# Side-chain swaps in a minibinder for Enhancer of rudimentary homolog

Our target is Enhancer of rudimentary homolog.

Target sequence: MSHTILLVQPTKRPEGRTYADYESVNECMEGVCKMYEEHLKRMNPNSPSITYDISQLFDFIDDLADLSCLVYRADTQTYQPYNKDWIKEKIYVLLRRQAQQAGK

Starting minibinder: SKNLFSAKTPEEFDKKLINKIVRHFKKGSKENRQKAIDALKEQAKEMKGGLKEFYEKLIKAYEEAQ

Co-folded model of the target and the binder:
């Protein structure tokens, strides 16, 4: 379990900046996906369900003014920073694994 | 996740988060603390948005806590 802190700057406006913390990298990546899913619900309030492909999620991430996470490393007792590209890679791995576990 | 929609002000956000991170940093060895500072400095060079300012505040807090 690696305590993971997500830092989100949606636009250049400082008042919109948020953070969240999670018990693991995978839970953090699920949190990023849910952030996008909630964005889609706001944009499509009349849709009964939300679907998207990974390229739409990655475009959303690229459009954020900034995105970063800090991952606690128990071996060094410090937090390691990671950028948007690392986050996208971890999301891809997570979603592919979840699709395989669902029998798809 | 639910936590993504919290904190409203940058000052409140930065202070709470930096305090949490510094608590862990102080537990690290001298070598690991310096490596953490170096990693933050490298990440800050990549950043172009408002989070660069956050990383710079965190670096300063780390240096003061050494």
């Amino acid at each position: 379990m690696s305590h993971t802190i997500l830092l989100v700057q949606p636009t250049k406006r400082p008042e919109g900046r948020t953070y969240a913390d999670y018990e693991s990298v995978n839970e953090c990546m699920e949190g990023v996906c849910k952030m996008y899913e909630e964005h889609l619900k706001r944009m499509n309030p009349n849709s009964p369900s939300i679907t998207y492909d990974i390229s739409q999620l990655f475009d959303f991430i690229d459009d954020l003014a900034d995105l970063s996470c800090l991952v606690y490393r128990a071996d060094t007792q410090t937090y390691q920073p990671y950028n948007k590209d690392w986050i996208k890679e971890k999301i891809y791995v997570l979603l592919r694994r979840q699709a395989q576990q669902a029998g798809k | 996740s639910k936590n993504l929609f919290s904190a409203k002000t940058p000052e409140e956000f930065d202070k709470k988060l930096i305090n949490k991170i510094v608590r862990h940093f102080k537990k690290g060895s001298k070598e690991n603390r310096q490596k953490a500072i170096d990693a933050l400095k490298e990440q800050a060079k990549e950043m172009k948005g408002g989070l660069k300012e956050f990383y710079e505040k965190l670096i300063k807090a780390y240096e003061e806590a050494q």

Every structure and outcome here comes from computation, and none has been measured at the bench.

## 1. L58D

We begin with L58D in the binder, and predicted binding stays about level. In the parent, our best design at any given moment, this helix 3 leucine only grazes target L70. Aspartate finds no lasting contact, so there seems little to lose here.

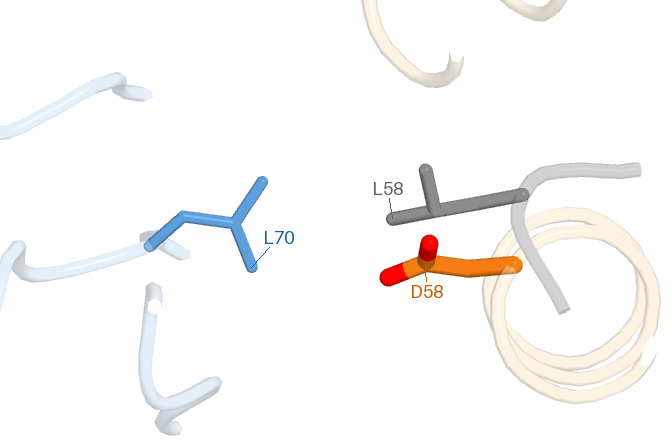
L58D beside target L70, with the old side chain gray, the new one orange and the target blue. Here and below, any dashes link polar atoms that lie close in one sampled model; the discussion ignores those that don't recur across predictions.

## 2. F5W and N32K

Pair F5W with N32K, and we get a poorer predicted binder. In the parent, loop residue F5 has no settled partner, while N32 in helix 2 rests against target T76. The variant cannot be placed reliably on the target, so we cannot say which swap is responsible, or why.

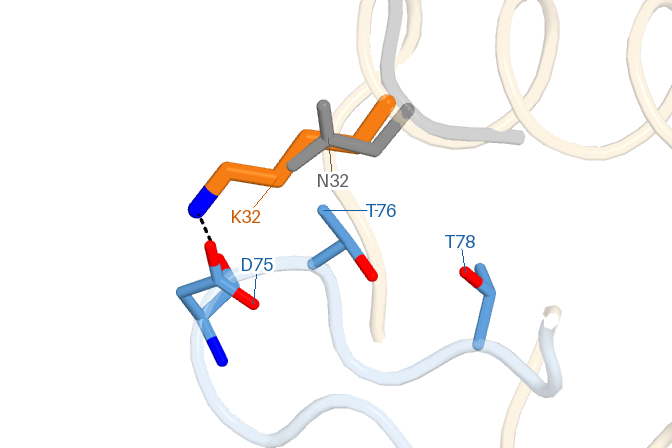
N32K with target D75, T76 and T78.

## 3. F5N and L51M

Together, F5N and L51M are expected to hurt. The parent's L51, in helix 3, nestles among target L7, Q9, R17, D66 and L67. Flexible methionine might fill that site less well, but the variant's binding geometry is uncertain and F5 changes too.

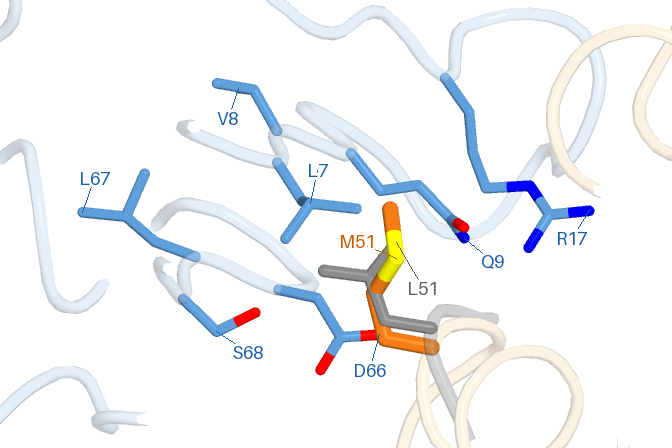
L51M among target L7, Q9, R17, D66 and L67.

## 4. G49V

With G49V, the modelled interaction gets much stronger. The loop glycine only skims target A65 and D66, whereas valine reaches target Q9, K12 and P14. Its branched, nonpolar side chain probably covers surface that glycine leaves bare. Elsewhere, binder F5 gains packing and a backbone hydrogen bond with target Y19, while binder S1 leaves target Y22. This variant becomes the parent.

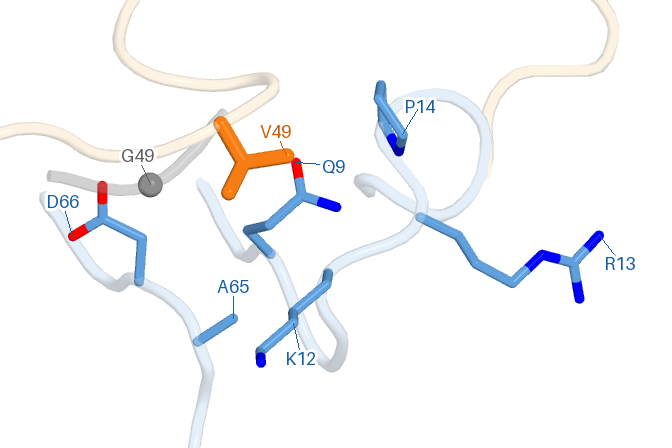
G49V with target Q9, K12, P14, A65 and D66.

## 5. P10K and G28I

Next come P10K and G28I, which leave predicted binding much the same. Both original residues make only glancing contact. The helix 1 lysine now lies against target E15 and R17, and the loop isoleucine against target Q77 and T78. Repulsion from R17 may offset that added packing, as may binder H24 losing target Y72 and Y79.

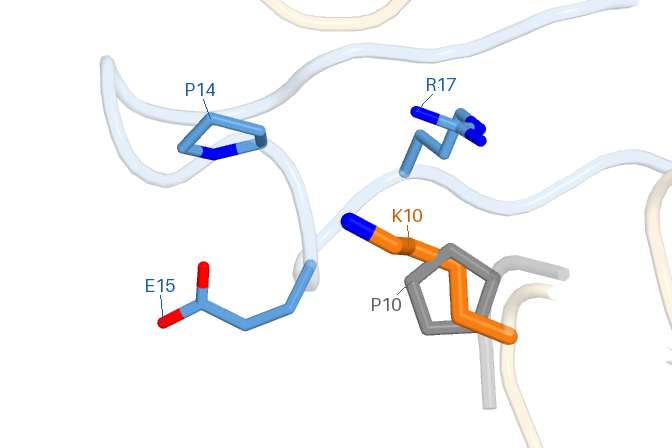
P10K near target P14, E15 and R17.

## 6. F13G

F13G is expected neither to help nor to hurt. Removing this helix 1 ring gives up most of its contact with target Y19, while the backbones of binder V49 and L51 gain hydrogen bonds to target D66. Either those compensate, or the ring contributes little.

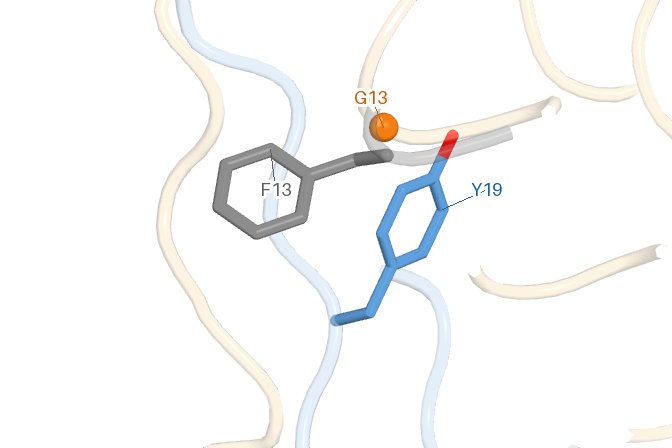
F13G beside target Y19.

## 7. F25H and M47H

Combining F25H with M47H is predicted to impair binding. Position 25, in helix 1, brushes target Q77 and T78 either way. In the loop, H47 keeps methionine's partners, target D66 and S68, and adds hydrogen bonds to them. But binder V49 loses target K12, and binder L51 loses target Q9 and R17. Perhaps the lost packing outweighs the new bonds, though we cannot separate the swaps.

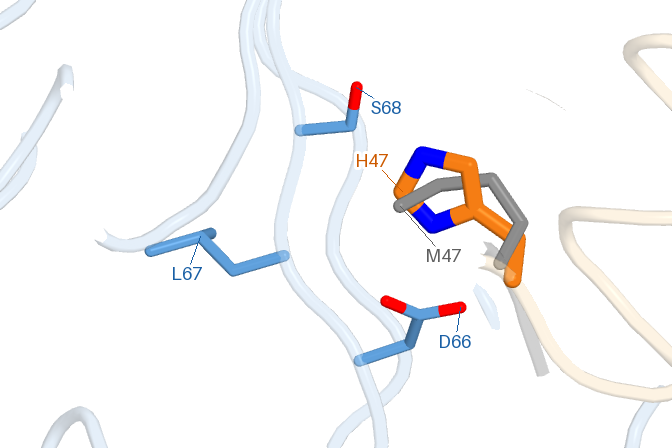
M47H with target D66, L67 and S68.

## 8. F13A

With F13A, the modelled interaction holds steady. Alanine still reaches target Y19, as phenylalanine does, which suggests that this spot has no need of an aromatic ring.

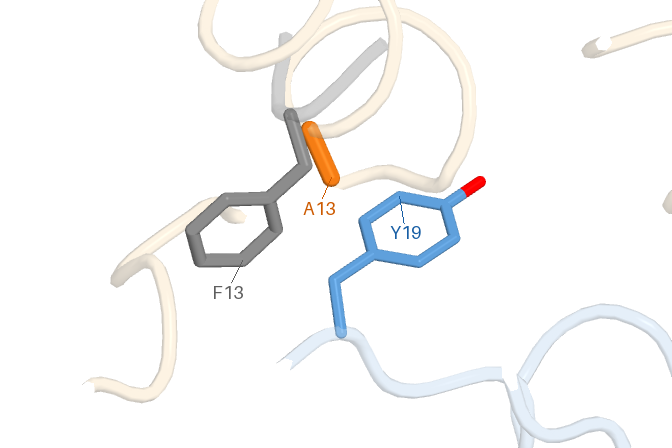
F13A beside target Y19.

## 9. K27N

K27N makes no appreciable difference to predicted binding. At the end of helix 1, asparagine settles against target Q77, which lysine hardly reaches. Meanwhile binder F5 lets go of target Y19, so gain and loss may cancel.

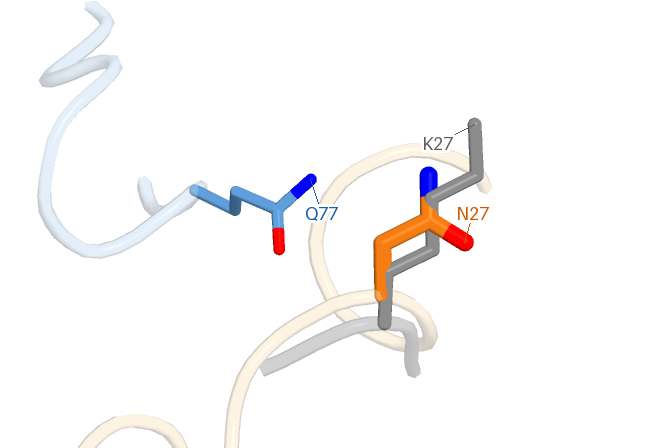
K27N next to target Q77.

## 10. H24Y

Now take H24Y, which gives a poorer predicted binder. Both rings lie against target Y72 and Y79 from helix 1, so the local contacts don't explain it. The larger tyrosine may nudge the whole binder: farther off, V49 loses target K12 and L51 loses target Q9, although other contacts form.

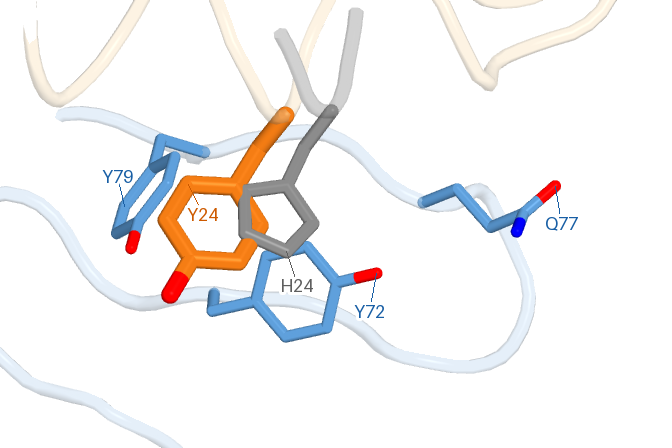
H24Y with target Y72, Q77 and Y79.

## 11. K27H

After K27H, predicted binding is essentially unchanged. Histidine, like lysine, only skirts target Q77, and binder F5 again parts from target Y19. Taken with the asparagine variant, this points to a tolerant edge position.

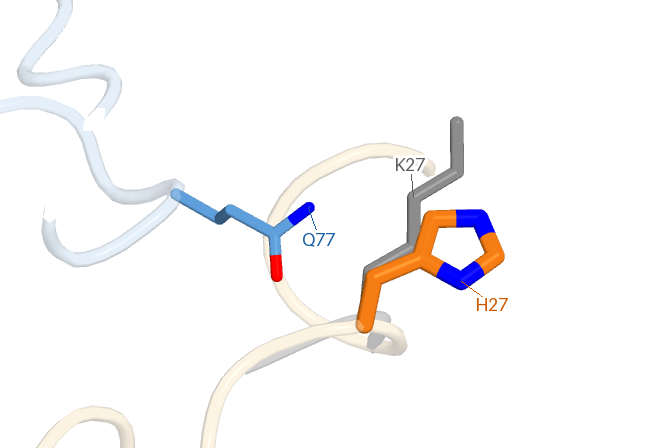
K27H next to target Q77.

## 12. L51S

L51S is expected to hurt badly. Serine hydrogen-bonds to target D66 and stays against it, but gives up leucine's contacts with target L7, Q9, R17 and L67. The salt bridge from binder K20 to target D21 also goes. The likely lesson is that a small polar group cannot replace nonpolar bulk in this partly hydrophobic site.

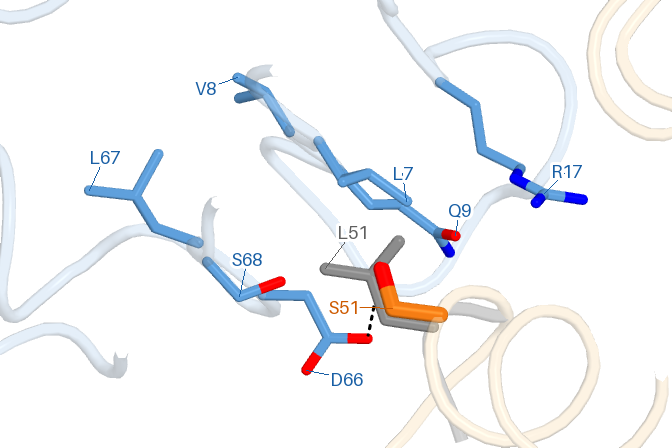
L51S among target L7, Q9, R17, D66 and L67.

## 13. F13V and Q43F

The variant carrying F13V and Q43F is predicted to bind about as well as the parent. Valine keeps the contact with target Y19. In helix 2, phenylalanine adds target Y82 to glutamine's partners, P81 and N83. However, binder A39 loses target P81 and binder M47 loses target S68, possibly an even trade.

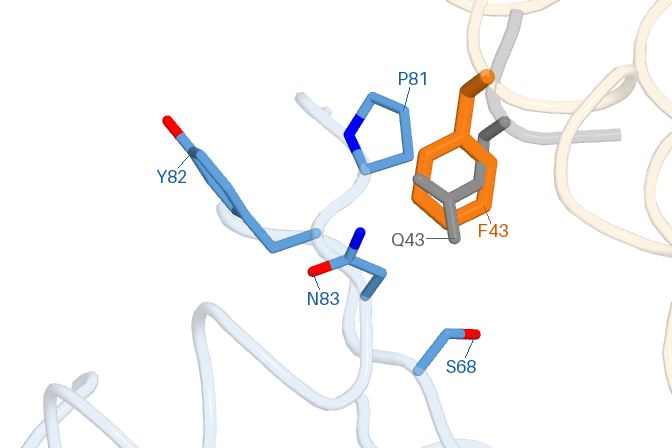
Q43F with target S68, P81, Y82 and N83.

## 14. L40V

L40V is predicted to improve binding. This helix 2 residue actually touches target P81 less as valine. But binder Q43 now meets target Y82 and hydrogen-bonds to its backbone, and binder F54 reaches target L70. The shorter side chain may let its neighbours settle closer, despite losses that include binder K20's salt bridge to target D21. We carry L40V forward alongside G49V.

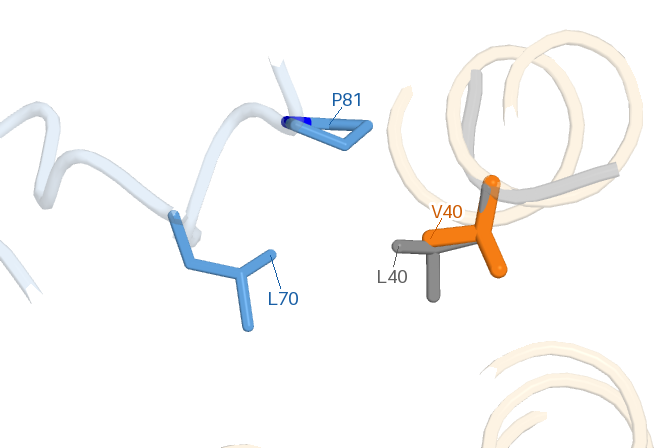
L40V near target L70 and P81.

## 15. F13A and K20F

When we make F13A and K20F together, the modelled interaction gets stronger. Alanine retains target Y19. Further along helix 1, lysine makes only slight contact with target H3 and Y79, while phenylalanine sits against both, plausibly a better match for their rings. Binder F5 also picks up target I5 and D21. F13A alone is neutral in an earlier parent, which points toward K20F, though we never see that swap by itself. Both join the parent.

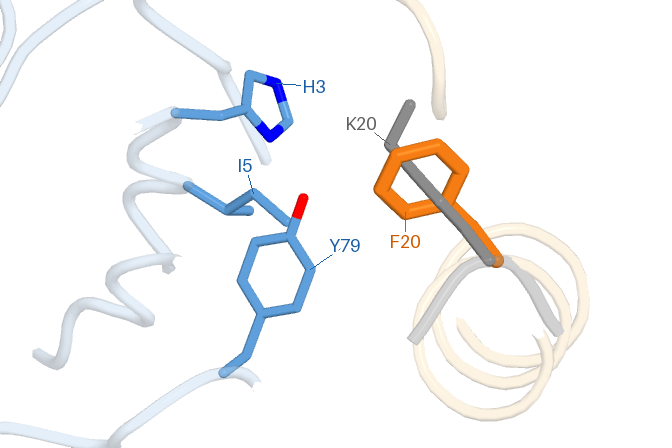
K20F with target H3, I5 and Y79.

## 16. P10M and Y55M

P10M plus Y55M leaves predicted binding about where it is. M10 keeps proline's contact with target E15 and adds R17. In helix 3, Y55 hydrogen-bonds to target S68 and leans on L70 and P81, whereas methionine only brushes them. Binder Q43 gains hydrogen bonds to target S68 and the Y82 backbone, which may compensate. We keep the parent.

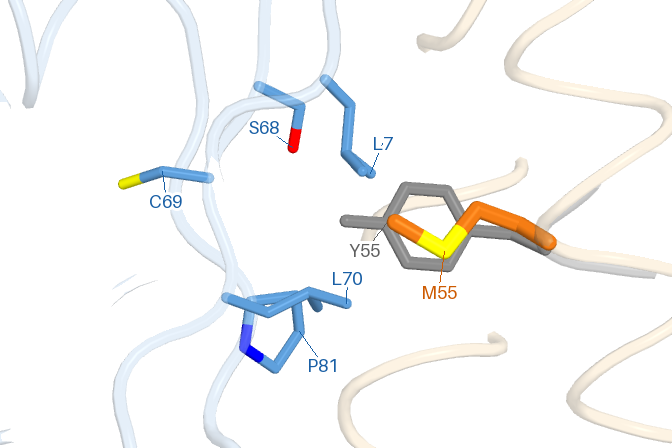
Y55M with target L7, S68, L70 and P81.

## The resulting design and what the target wants

Our best design is variant 15. With F13A, K20F, L40V and G49V, it is a far better predicted binder than the start, and its interface is modelled with confidence.

Final sequence: SKNLFSAKTPEEADKKLINFIVRHFKKGSKENRQKAIDAVKEQAKEMKVGLKEFYEKLIKAYEEAQ

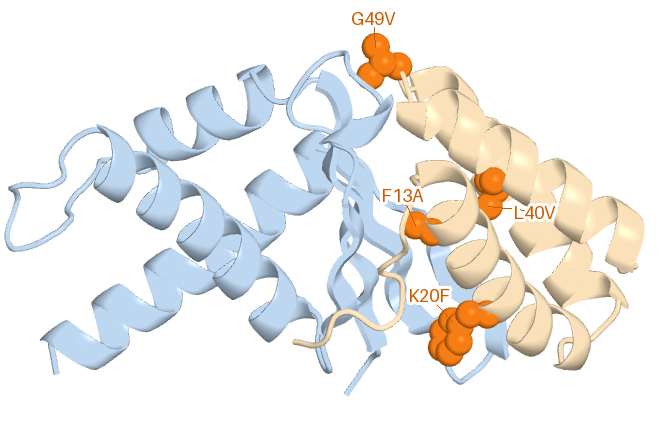
The final complex, with the target pale blue, the binder pale orange and the swapped side chains as orange spheres.

So what do the predictions favor? First, nonpolar side chains around the start of binder helix 3. Valine at 49 ends up against target Q9, A65 and D66, and leucine at 51 against target L7, R17, D66 and L67. The backbone of this stretch adds hydrogen bonds to target Q9, R17 and D66.

Second, they favor matching size to site: a compact valine at binder position 40 beside target P81, histidine at 24 against target Y72 and Y79, and probably an aromatic ring at 20 against target H3 and Y79. Binder positions 13 and 27 accept varied side chains, and 58 tolerates aspartate.

Finally, they argue against a small polar residue at binder position 51, glycine at 49 and tyrosine at 24. The pairs F5W with N32K, F5N with L51M, and F25H with M47H are also disfavored, with no single swap to blame. On this surface, an extra hydrogen bond is not expected to make up for lost packing around binder L51.